Target: DUF2859 domain-containing protein from Photobacterium.

Target sequence: MGKDRIAEAQGVIRFDRMSEIAKKAELEMHVKGDRQQLMKDALAAIFPVVTPSMKPKNGMTYTKLEKPLEGMTSSLAIIGSDQYSMQWLDANIKRFKRENVTVMLVDVHSDEQYANILERAQGLYVIPVNGQQIHDDTGLDYYPAYLTNLGFGQ

Starting minibinder sequence: MTKEELKKLVEKYPFEEVKEIMKGKGILIKEAIKNIVSLYQETPDKISKSKLIILLLELKKISQ

All structures and binding outcomes described here were predicted by computation, and none was measured in an assay.

## Design 1: I47->V and K60->A

Once I47->V and K60->A were in the binder, predicted affinity was far lower. Binder I47 had contacted target Y125, while binder K60 lay against target M39 and L43 and formed a salt bridge with D111. The variant could not be placed reliably, leaving the cause unresolved, and the starting sequence remained the working design.

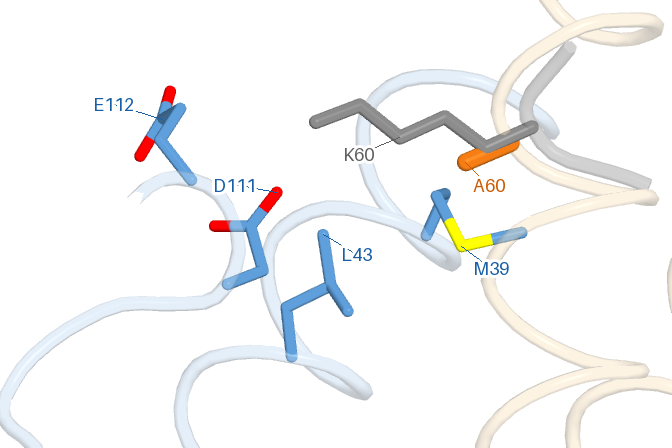
K60->A, with the old side chain in gray, the new in orange, and target M39, L43, D111 and E112 in blue. In every panel, a dashed line is a polar contact in that particular model; the text follows the consensus of the predictions, so the two can differ.

## Design 2: Q41->R and S50->D

The change to Q41->R and S50->D made the binder's modelled hold far looser. Binder Q41 had only grazed target A45, whereas binder S50 hydrogen-bonded to target Y125 and touched I127. No dependable pose emerged, though a charged aspartate may have been poorly suited to that largely nonpolar patch.

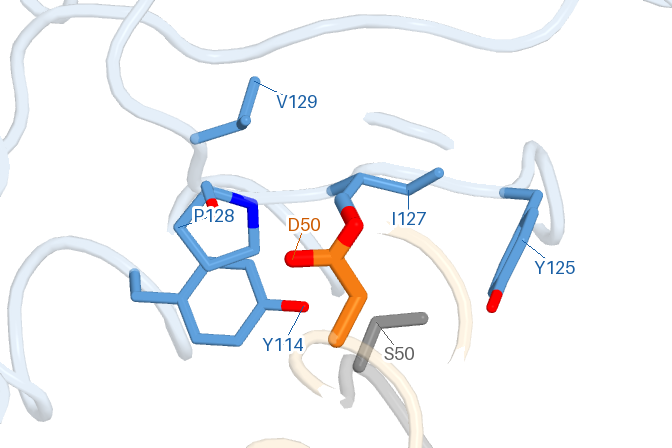
S50->D beside target Y125, I127 and P128.

## Design 3: Y40->V and L57->Y

The takeaway for Y40->V and L57->Y was that predicted binding deteriorated sharply. Binder Y40 had rested on target I46, and binder L57 on target D111, Y114 and A115. Valine may have been too short or tyrosine too bulky, but the modelled complex was too uncertain to tell.

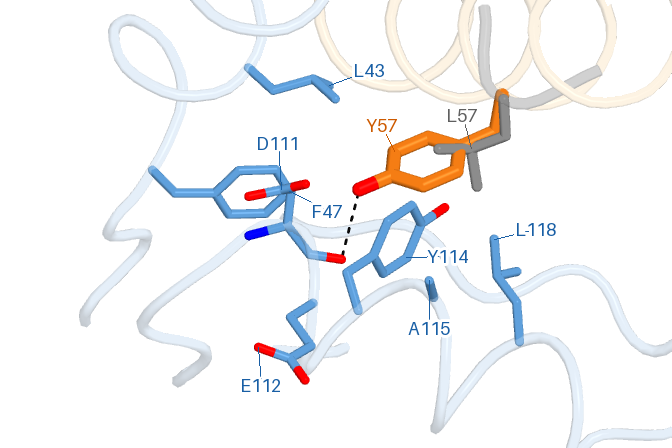
L57->Y among target D111, Y114, A115 and L118.

## Design 4: I29->V and S63->T

The I29->V and S63->T variant's computed affinity seemed about the same as the working design's. Both binder positions still touched target R35, although residue 63 lost a backbone hydrogen bond to it. These conservative mutations appeared tolerable but were not kept.

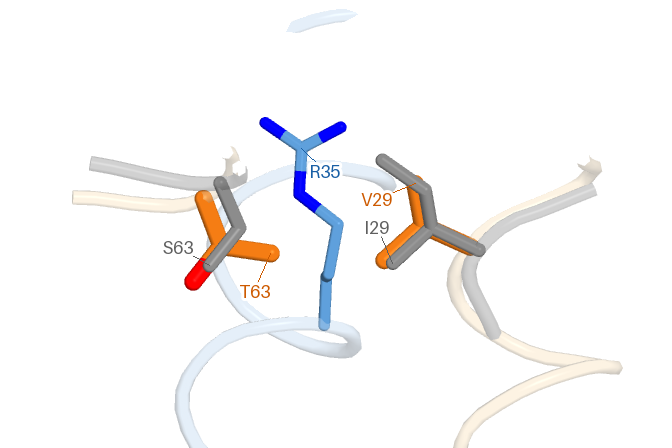
S63->T and I29->V beside target R35.

## Design 5: V37->L and L56->Y

What V37->L and L56->Y did was greatly reduce predicted binding. Binder V37 and L56 had both met target A42, with the leucine also reaching target M39 and L43. Enlarging both may have crowded this helix face, although no trustworthy pose was available to confirm it.

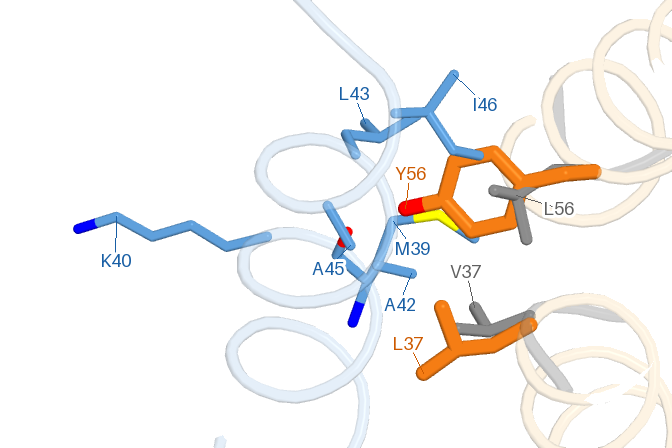
L56->Y and V37->L, laid onto the earlier design's pose, near target M39, A42, L43 and I46.

## Design 6: K30->D and S63->I

With K30->D and S63->I in the sequence, predicted affinity was higher, and this became the working design. Binder K30 had lain against target D34, R35 and L38; aspartate retained the L38 contact and formed a salt bridge with R35, replacing like charges with opposite ones. Binder I63 kept serine's contact with target R35, added nonpolar packing against M39, and made its backbone hydrogen bond to Q36 instead of R35.

Elsewhere, binder F15 reached target I127, and binder S50 exchanged its contact there for a hydrogen bond to the backbone of target P128. Neither mutation could be credited alone.

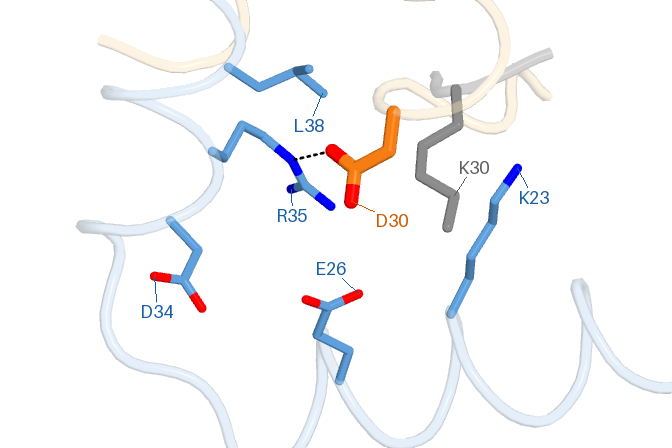
K30->D near target D34, R35 and L38.

## Design 7: Y40->I and I63->N

The effect of Y40->I and I63->N was a far looser modelled hold on the target. Binder residue 40 still touched target I46, but binder N63 kept only target R35, losing M39 and Q36, and the pose shifted. A polar amide probably suited the methionine less well, though removing the aromatic ring could also have mattered.

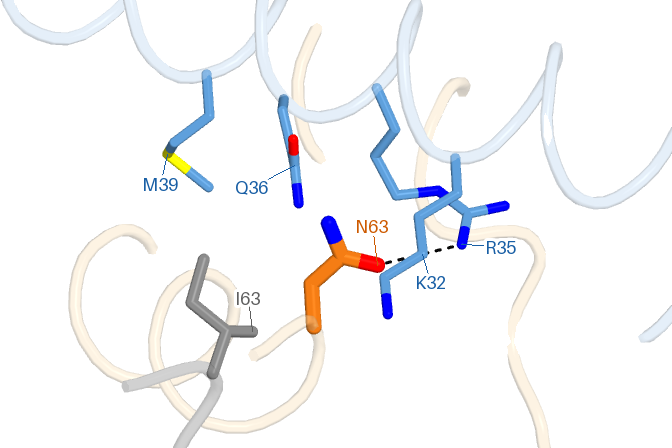
I63->N near target R35, Q36 and M39.

## Design 8: V37->W and Y40->A

For V37->W and Y40->A, the upshot was a severe decline in predicted binding. Where valine had touched target A42, binder W37 spread across target L38, D41, A42 and A45. Binder A40 lost tyrosine's contact with target I46, and the binder moved, suggesting that broader contact at one position did not mean a better overall fit.

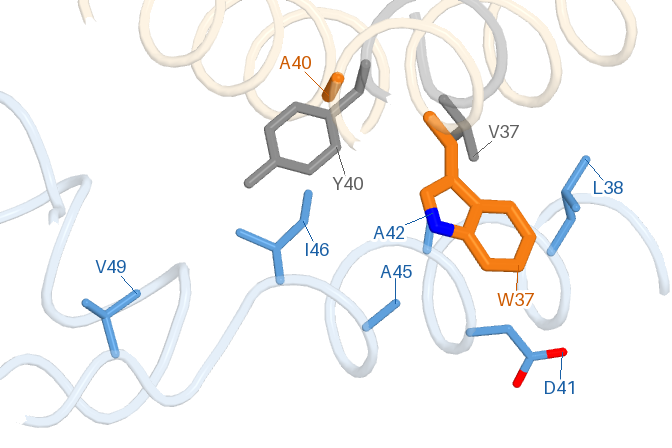
V37->W and Y40->A with target L38, D41, A42, A45 and I46.

## Design 9: I47->Q and K60->I

Compared with the working design, the I47->Q and K60->I variant appeared to have far lower computed affinity. Binder residue 47 went from brushing target V129 to resting on Y125. Binder I60 retained target M39 and L43 without the D111 salt bridge. The pose shifted, separating binder I29 from target R35 and binder I33 from target M39, which may have mattered more than the lost charge.

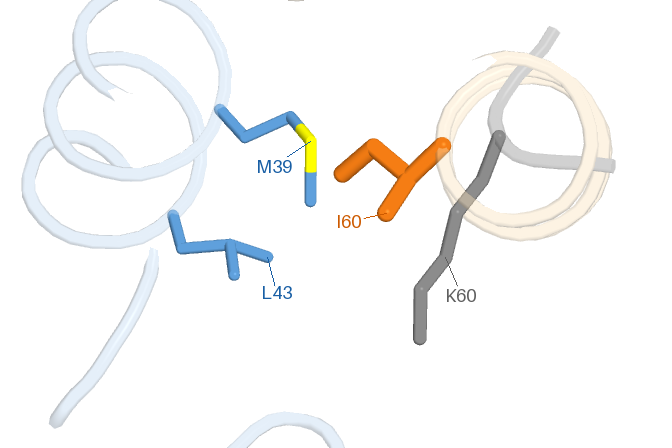
K60->I near target M39 and L43, with the old binder laid onto the new pose.

## Design 10: K60->Y

In essence, K60->Y left predicted binding as it was. Tyrosine preserved the packing against target M39 and L43 but gave up the salt bridge to D111, suggesting that this charge pair was dispensable. The working design kept its lysine.

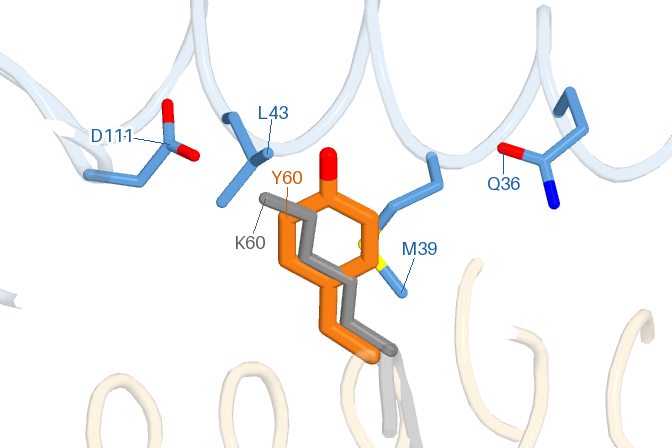
K60->Y with target Q36, M39, L43 and D111.

## Design 11: Y40->W and K46->F

Once Y40->W and K46->F were introduced, expected affinity was lower. Binder W40 still met target I46, and binder F46 traded lysine's contact with target N130 for I127 and V129. Binder S50 lost its hydrogen bond to target P128, but with packing gained elsewhere, the contacts did not clearly explain the decline.

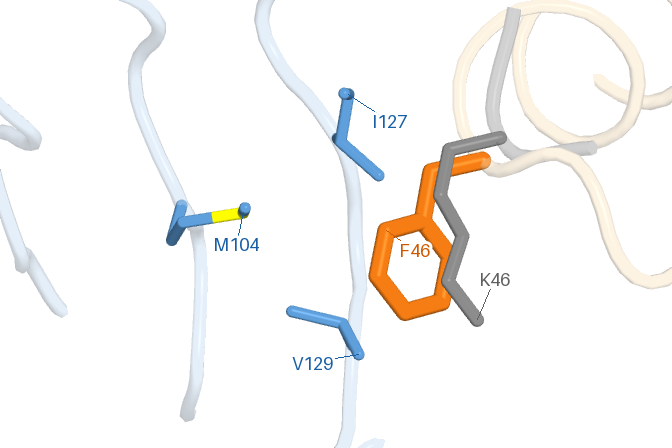
K46->F near target M104, I127 and V129, with the old binder laid onto the new pose.

## Design 12: L28->R and L57->R

After L28->R and L57->R, the modelled hold was neither appreciably tighter nor looser. Binder loop residue 28 made no lasting target contact in either form. Binder R57 kept leucine's contact with target Y114 and added a salt bridge to D111, whose benefit may have been offset by the cost of taking charges out of water. Neither mutation was retained.

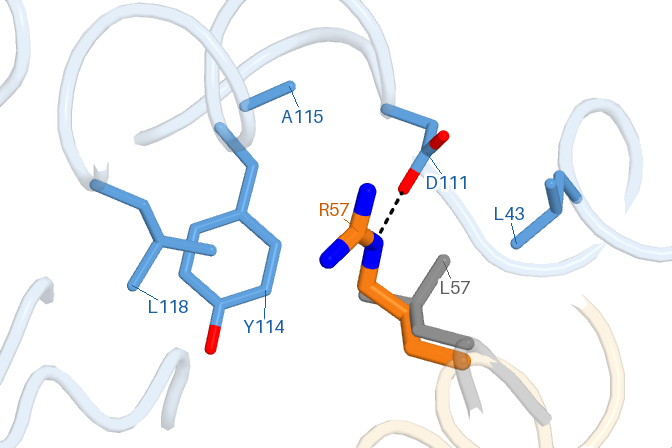
L57->R among target D111, Y114, A115 and L118.

## Design 13: I54->R

The result for I54->R was that predicted binding improved, and the mutation joined the working design. Binder I54 had made no persistent contact in the preceding working design, whereas arginine lay against target Y114 and L118. No salt bridge appeared there, so its longer reach was a plausible cause. The pose also shifted, restoring contacts of binder K46, S50 and I53 with target V129, I127 and Y114, respectively, while the hydrogen bond to target P128 disappeared.

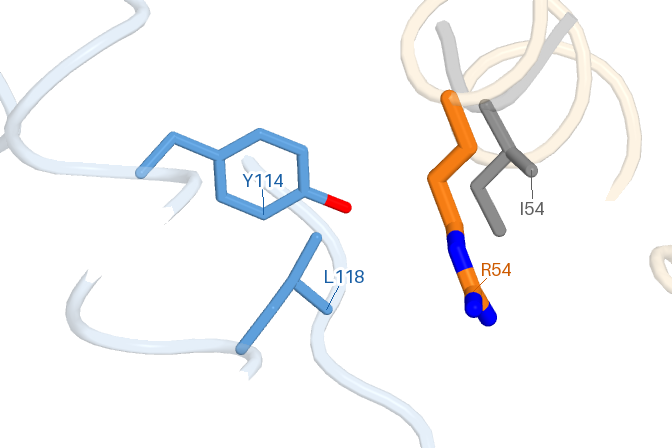
I54->R beside target Y114 and L118, with the old binder laid onto the new pose.

## Design 14: K51->G and L56->F

The K51->G and L56->F variant's predicted affinity fell far below that of the working design. Binder G51 lost lysine's marginal contact with target Y125. Binder F56 added target I46 to leucine's partners, but the binder shifted, and its I29 and I33 left target R35 and M39, respectively. The ring may have wedged the helices apart, or glycine may have destabilized the binder's helix.

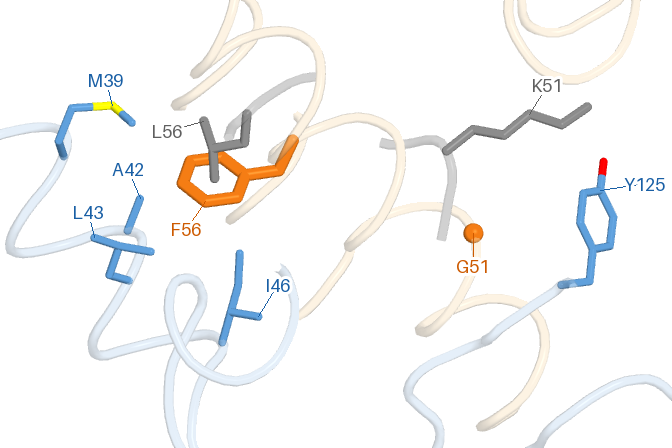
L56->F and K51->G with target M39, A42, L43, I46 and Y125.

## Design 15: K60->N

What K60->N did was leave computed binding essentially unchanged. Binder K60 had touched target M39 and L43 and formed salt bridges with D111 and E112; asparagine kept only the M39 contact. Those salt bridges again seemed to contribute little, and the mutation was not adopted.

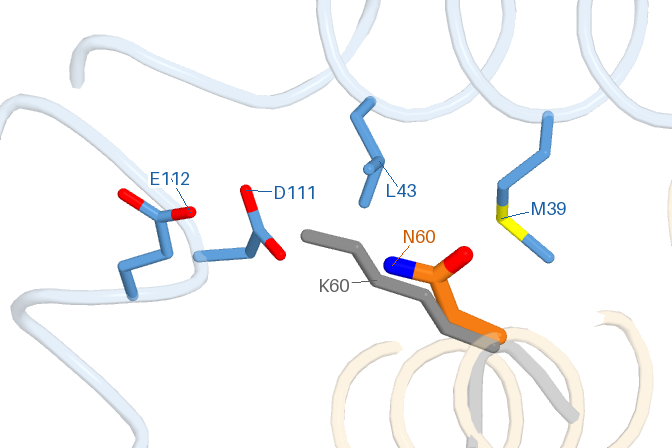
K60->N near target M39, L43, D111 and E112.

## Design 16: R54->M

With R54->M in place, predicted affinity was about the same. Methionine contacted target Y125 instead of Y114 and L118, and binder F15 and K51 also engaged target Y125. These contacts may have compensated for those lost, suggesting that a positive charge was not required. Arginine stayed in the working design.

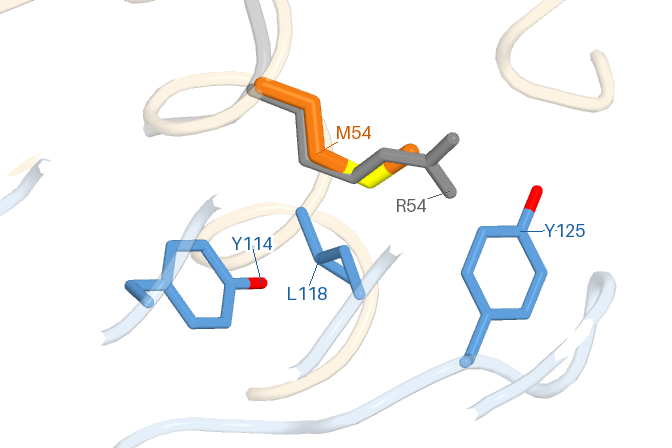
R54->M with target Y114, L118 and Y125.

## Final design and target preferences

Design 13, carrying K30->D, I54->R and S63->I, ranked best overall. Its predicted binding was far better than that of the starting sequence, and its interface was modelled with confidence.

Final sequence: MTKEELKKLVEKYPFEEVKEIMKGKGILIDEAIKNIVSLYQETPDKISKSKLIRLLLELKKIIQ

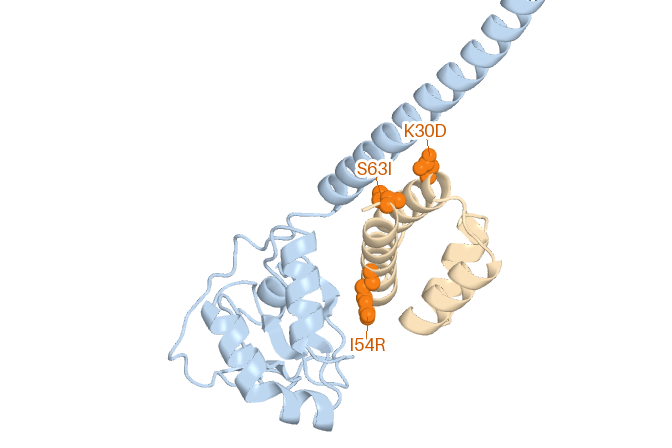
The final complex, with the target in pale blue, the binder in pale orange, and side chains differing from the start as orange spheres.

The predictions favored a closely fitted hydrophobic face on binder helices 3 and 4. Binder I33, V37, Y40 and L56 covered the target helix from L38 to I46, while binder I53 spanned target I46, F47, Y114 and P128. Binder K46, I47 and the small S50 lay along target Y125 to V129. Around this core, the favored additions were an acidic binder residue 30 facing target R35 together with a nonpolar binder residue 63 against target M39, and a long side chain, arginine or methionine, at binder position 54. Salt bridges from binder positions 57 and 60 brought no evident advantage.

The predictions argued against larger side chains at binder positions 37 and 56, replacement of its Y40, and aspartate at 50, glycine at 51, tyrosine at 57 or asparagine at 63. Changing binder I47 and K60 together also fared poorly. Each of these cautions came from paired mutations, so individual responsibility remained uncertain.